The target is a DUF2653 domain-containing protein from Kurthia.

Target sequence: MEQLILDEQEVINALCTYHARQKNLIPEDVMIELMYDDHDGREPEEFGAEAEVDNEVVTYQKGDMIQAIRNWVNFEYNIDQFSAIVKLAFNEEQGIYAIVE

Starting minibinder: ERRFFFGGFLEEDGSGSSKERKIRQIYNHLLVYFERVYKEAKDPEKVREIFEELFRELNVEMLRKMSIKELYELMKSIRDFKKYLKREFVENQ

Every structure and binding outcome here is a computer prediction, not a measurement.

## F9P

We begin with F9P, and the calculation ranks it level with the starting design. The binder's F9 sits in a loop, resting against target N13, C16, P27, E28 and W72. Proline keeps none of this, and its neighbor L10 lets go of target Q9 and N13. Apparently these loop contacts contribute little. The starting design remains our template, the best so far, on which each new mutant is built.

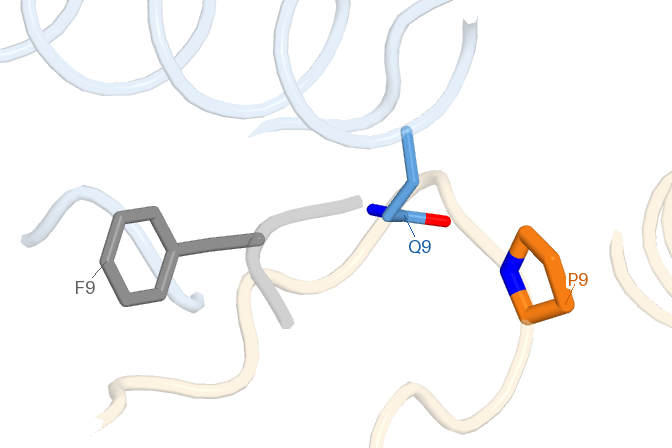
F9P near target Q9, with the old binder overlaid on the new pose, the old side chain gray, the new one orange and target residues blue. The close-ups each come from a single predicted structure, whose polar contacts are dashed; the text follows the consensus of the predictions, so the two can differ.

## Y72I

Next comes Y72I, which ranks far worse. From the binder's helix 4, Y72 nestles among target L34, F90, G95 and I96 and hydrogen bonds to E8 and the I96 backbone. With isoleucine, no reliable binding mode emerges. A shorter, branched side chain presumably cannot fill the site, and it has no way to make those bonds. We keep the tyrosine.

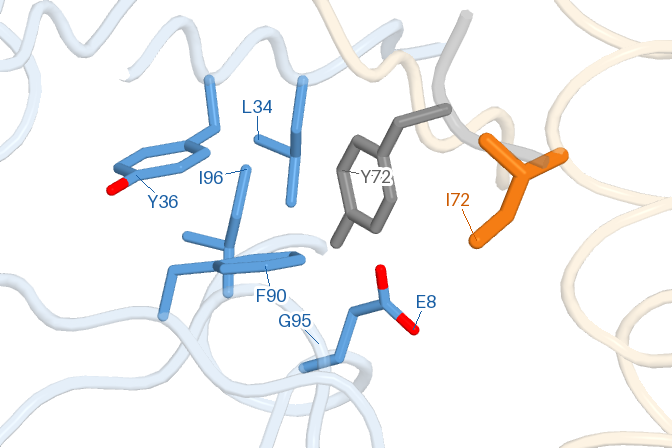
Y72I with target E8, L34, Y36, F90, G95 and I96.

## F4Y, Y33R and K86Y

This mutant combines F4Y, Y33R and K86Y, and the calculation favors it. On binder helix 1, Y33 lay against target M31 and hydrogen bonded to target E33. Arginine keeps the M31 contact and forms salt bridges with both E33 and E52, a natural match for these acidic strands. Binder Y86 settles against target N55, which lysine only grazed, while position 4 stays unengaged. The salt bridges are a plausible cause, though this comparison cannot separate the swaps. All three enter the template.

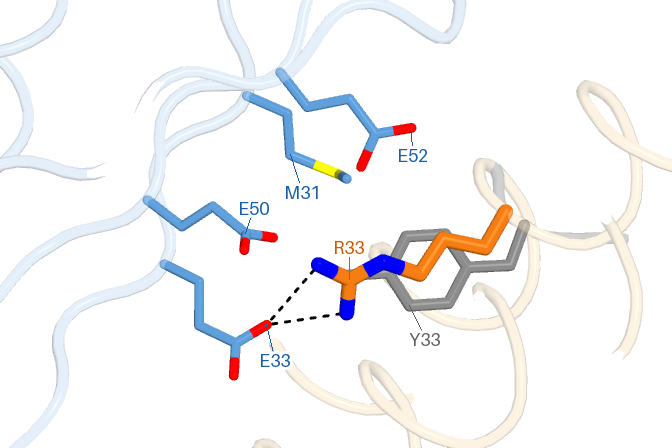
Y33R with target M31, E33, E50 and E52.

## S18P and K82Y

With S18P and K82Y together, the design ranks better. Binder S18 hydrogen bonded to the backbone of target E93 and touched Q94; proline gives up the bond and lies against both residues. Its rigid ring may also suit this early part of helix 1. On helix 4, Y82 loses lysine's salt bridge to target E52 but keeps a hydrogen bond to N55, and binder Y86 now adds another. Either swap could be responsible, and both are carried forward.

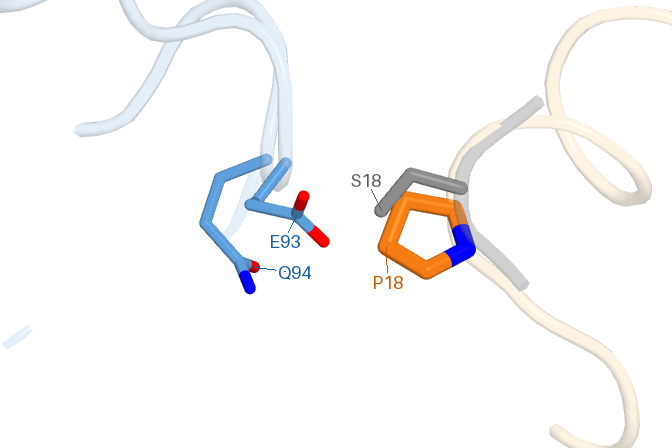
S18P with target E93 and Q94.

## L10F, R33Y and E40A

Now take L10F, R33Y and E40A, a set the calculation strongly disfavors. Back at binder position 33, tyrosine still touches target M31, but the salt bridges to E33 and E52 disappear. Binder A40 loses a marginal contact with target N55, and F10 engages target Q9 and N13. The whole binder shifts, its R36 leaving target D54. The lost charge pairs are a likely contributor, and the template stands.

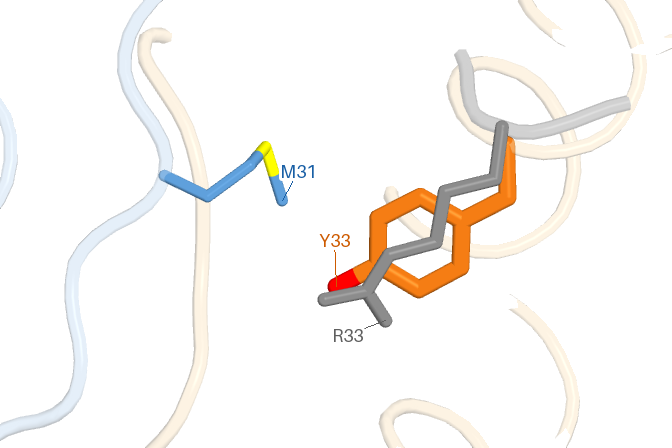
R33Y beside target M31, with the old binder overlaid on the new pose.

## V32L and E40D

V32L and E40D come next, and the pair ranks far worse. On binder helix 1, V32 sits against target M31, whereas leucine merely brushes E28 and D29. Binder D40 has no lasting partner. The pose moves, pulling binder P18 off target E93 and Q94 and breaking the salt bridge from binder K22 to target E8. Leucine may be too bulky here, although it is not tested alone. We keep neither swap.

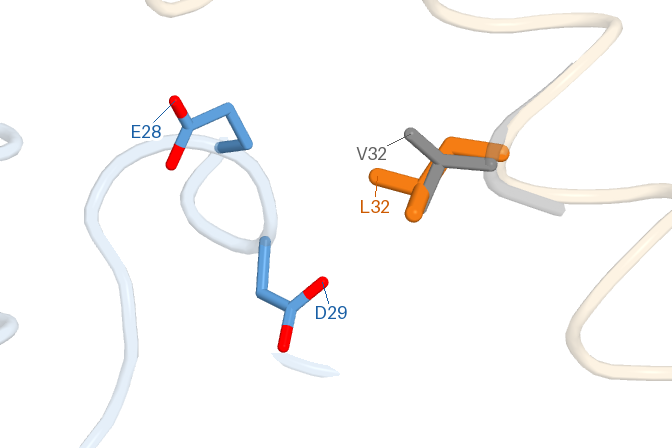
V32L near target E28 and D29, with the old binder overlaid on the new pose.

## V32Y, K69N and K76H

The combination of V32Y, K69N and K76H is heavily disfavored. No dependable complex is predicted, so we can reason only from the template. There, binder V32 meets target M31, K69 pairs with target D38 and D40, and K76 hardly reaches target E33. A large ring at 32 could crowd the interface, and the other swaps remove positive charge facing an acidic surface. The mutant is set aside.

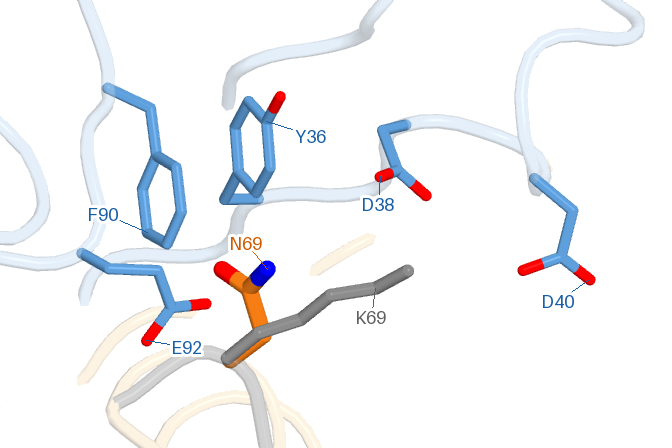
K69N with target Y36, D38, D40, F90 and E92, the mutant overlaid on the earlier pose.

## F6Y

F6Y leaves the ranking essentially unchanged. In the binder's opening loop, phenylalanine skims target E28, and tyrosine skims V30 instead. The added hydroxyl finds no steady partner, which may explain the indifference. The template keeps F6.

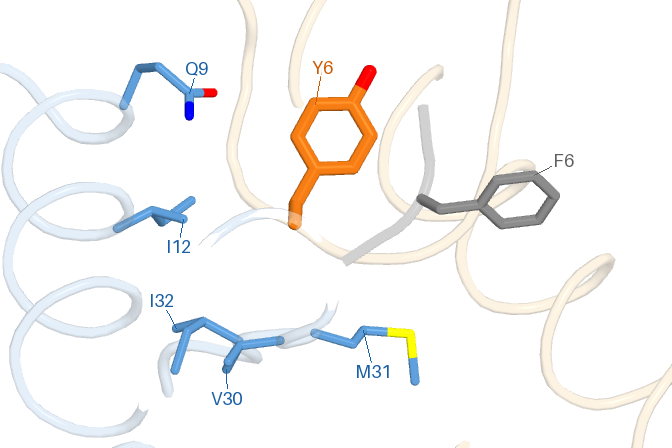
F6Y near target Q9, I12, V30, M31 and I32, with the old binder overlaid on the new pose.

## E40V and S67T

For E40V with S67T, the calculation has no real preference. Valine on binder helix 1 drops glutamate's faint contact with target N55. In the loop before helix 4, threonine stays at the fringe of target E92, just as serine did. Both positions seem peripheral, which suggests that the earlier swaps at 40 were not the main problem in their mutants. Neither swap is adopted.

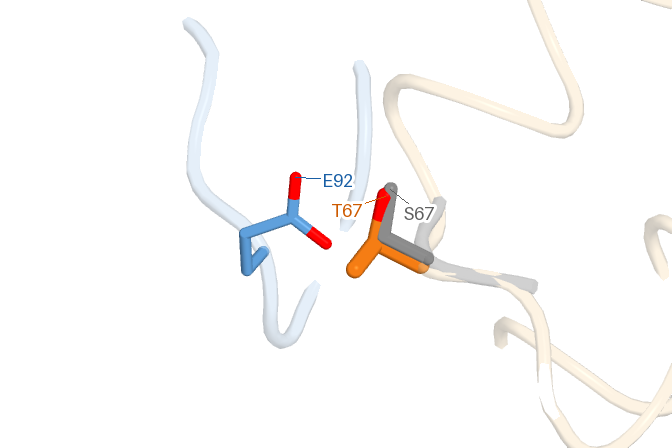
S67T beside target E92.

## E40K and Y86R

E40K plus Y86R ranks about even with the template. Binder K40 is as marginal to target N55 as glutamate was. On helix 4, R86 only grazes target N55 and V57, giving up tyrosine's packing and hydrogen bond, while binder Y82 moves its bond from target N55 to E52. The bonds to N55 therefore look replaceable. We stay with the template.

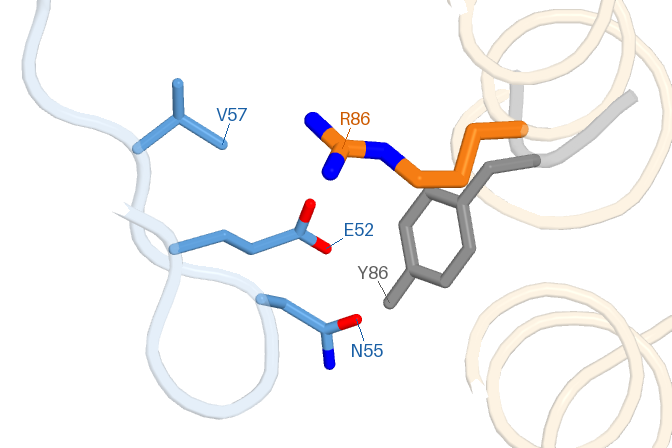
Y86R with target E52, N55 and V57.

## R33M

R33M on its own ranks worse. Methionine is long and flexible like arginine, but uncharged. It forms no salt bridges with target E33 and E52 and scarcely meets M31. The pose shifts, and binder H29 loses its hold on target M31 and E33. This single swap supports the idea that arginine's charge helps position helix 1, so R33 stays.

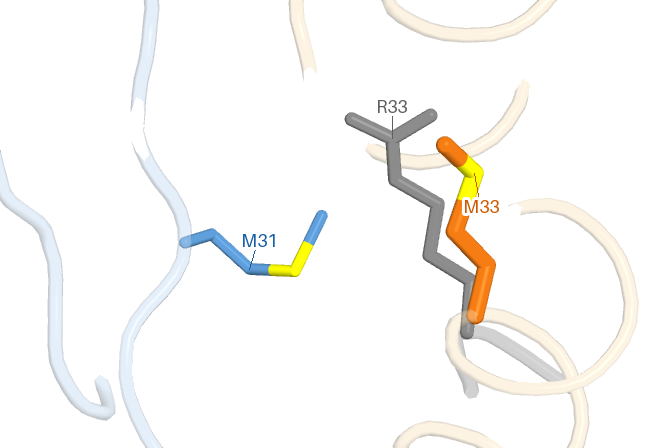
R33M beside target M31, with the old binder overlaid on the new pose.

## P18Q, Q25S and V32T

Three swaps on helix 1, P18Q, Q25S and V32T, are strongly disfavored by the calculation. Binder Q18 leaves target E93 but gains hydrogen bonds to E8 and the Q94 backbone. S25 loses weak contacts with target E8 and I12, and T32 still rests on target M31. These contacts do not explain so large a drop. Threonine does put a hydroxyl against a greasy methionine, and this is another setback involving binder V32, but the evidence is circumstantial. Nothing is carried forward.

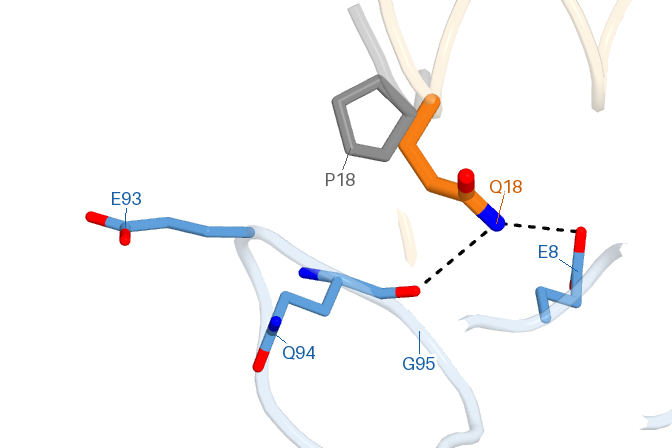
P18Q with target E8, E93, Q94 and G95.

## E11Q, R33Y and K76R

Here we have E11Q, R33Y and K76R, and the mutant ranks worse. Binder position 11 is out of contact before and after. On helix 4, R76 gains a backbone hydrogen bond with target E33 and packs against M35. Binder Y33, however, again keeps only target M31 and forfeits both salt bridges, and binder R36 again leaves target D54. The pattern agrees with R33M, and the template is retained.

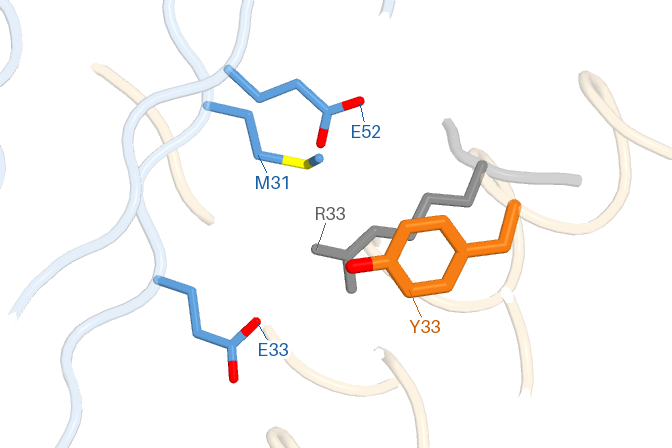
R33Y with target M31, E33 and E52.

## F9I, I68Y and R79N

The calculation disfavors F9I, I68Y and R79N as a group. On binder helix 4, Y68 keeps isoleucine's contacts with target F90 and E92, adds Q94 and G95, and hydrogen bonds to E8. Meanwhile N79 trades arginine's salt bridges with target E33 and E50 for a hydrogen bond to E50, and no longer reaches M35. Binder I9 sheds most of its loop contacts. Since F9P was tolerated, the lost charge at 79 is a likelier cause, though the larger ring at 68 could also cost something. We discard all three.

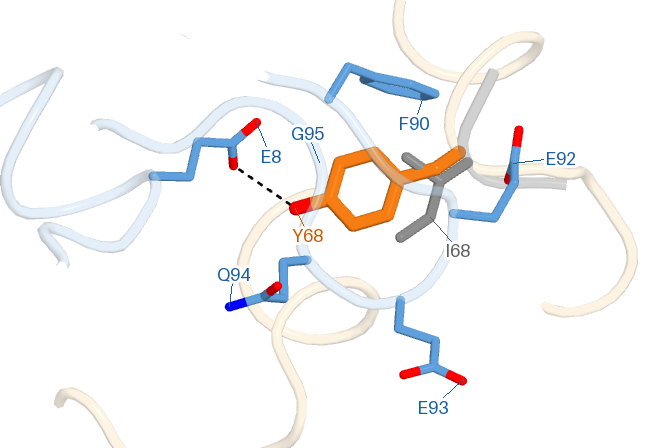
I68Y with target E8, F90, E92, E93, Q94 and G95.

## Y72F

We return to binder position 72 with Y72F, which ranks far worse. Phenylalanine still offers a ring for target L34, F90, G95 and I96, yet no convincing complex forms. Only the hydroxyl is missing, so its hydrogen bonds to target E8 and the I96 backbone appear central to predicted binding. That fits the isoleucine result too. Y72 stays.

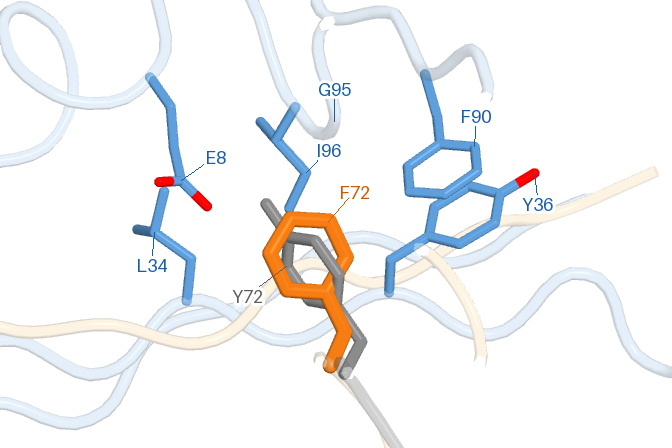
Y72F with target E8, L34, Y36, F90, G95 and I96, the mutant overlaid on the earlier pose.

## L10Y, R36H and K69Y

L10Y, R36H and K69Y together make little difference to the ranking. Binder Y10 has no steady partner. Binder H36 still touches target D54 but loses arginine's hydrogen bond there and its salt bridge to E52, which binder Y82 now bonds to. Binder Y69 replaces lysine's salt bridges with a hydrogen bond to target D38 and packing against target Y36, D38 and F90. Gains may offset losses, so neither charge seems indispensable. The template is unchanged.

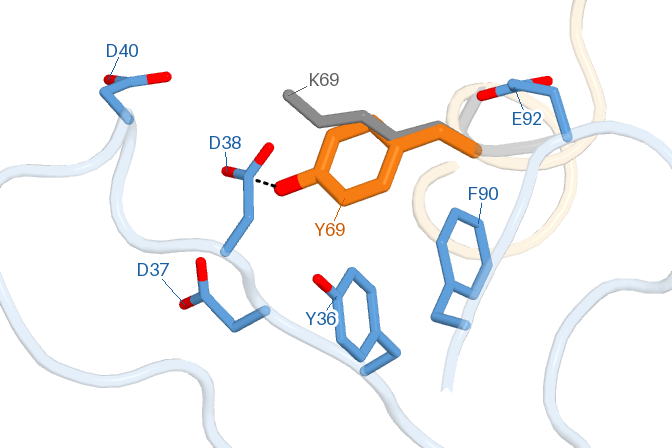
K69Y with target Y36, D37, D38, D40, F90 and E92.

## G7Y, K22L and R36I

A mutant carrying G7Y, K22L and R36I ranks much worse, and its placement on the target is uncertain. In the template, binder G7 makes a backbone hydrogen bond with target I32, K22 pairs with target E8, and R36 engages target E52, D54 and N55. Tyrosine may not fit where glycine did, and two positive charges vanish at once. We cannot tell which matters most, and keep none of the swaps.

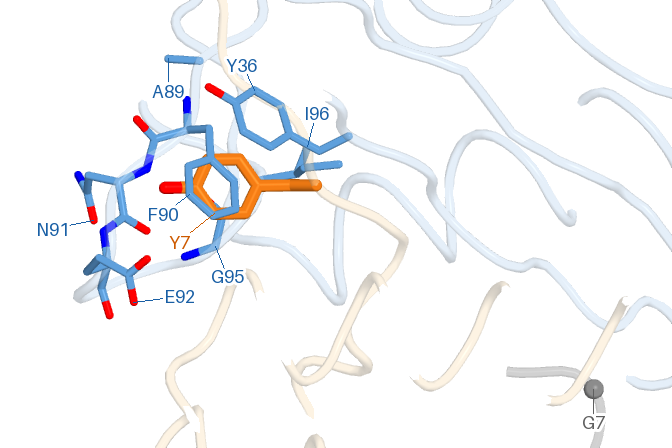
G7Y with target Y36, A89, F90, N91, E92, G95 and I96, the mutant overlaid on the earlier pose.

## M75Q

The single swap M75Q is favored by the calculation. On binder helix 4, glutamine lies against target E33 just as methionine did, while binder G7 loses its backbone bond to target I32. The contacts offer no clear reason for the gain, though a polar amide may be a better neighbor for a glutamate. This mutant becomes the template.

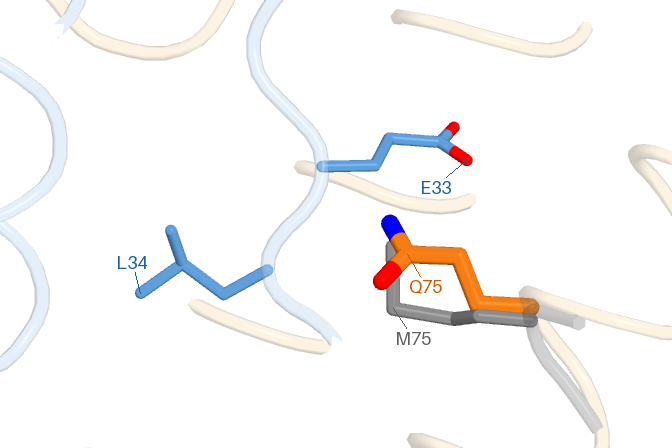
M75Q with target E33 and L34.

## D13K, Y27R and K83R

With D13K, Y27R and K83R, the ranking holds about steady. Binder positions 13 and 27 have no lasting target contact either way. On helix 4, R83 keeps lysine's salt bridge to target E50, adds one to E52 and touches V57, while binder R33 slips off target M31. Extra positive charge alone does not seem to help, and the template stands.

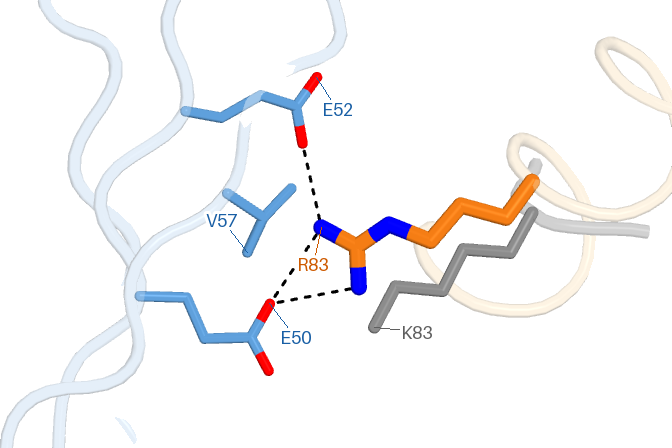
K83R with target E50, E52 and V57.

## What the target wants

The best design carries F4Y, S18P, Y33R, M75Q, K82Y and K86Y. It ranks far better than the start, with a confidently predicted interface.

Final minibinder: ERRYFFGGFLEEDGSGSPKERKIRQIYNHLLVRFERVYKEAKDPEKVREIFEELFRELNVEMLRKMSIKELYELQKSIRDFYKYLYREFVENQ

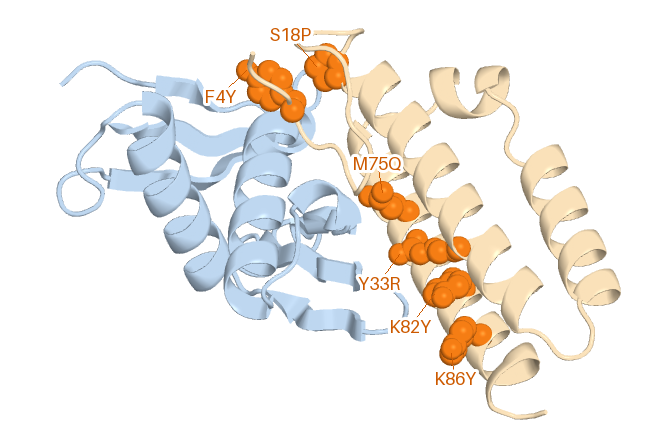
The final complex, with the target pale blue, the binder pale orange and side chains that differ from the start as orange spheres.

Above all, the predictions favor tyrosine at binder position 72, its ring against target L34, F90, G95 and I96 and its hydroxyl bonded to E8 and the I96 backbone. Beside it, binder I68 and K69 cover target F90 and E92.

They also favor well-placed positive charges facing the target's acidic strands, most clearly binder R33 against E33 and E52. Less directly, they support binder R79 against target E33 and E50, and K22 against target E8. Compact, nonpolar V32 appears to suit target M31, and polar Q75 is preferred to methionine beside target E33. Binder P18, Y82 and Y86 belong to favored combinations, without individual proof.

The predictions argue against losing the hydroxyl at 72 or the charge at 33, and advise caution over enlarging V32 or making it polar. The swaps at binder positions 6, 9, 40 and 67 suggest some freedom there, but offer no predicted gain.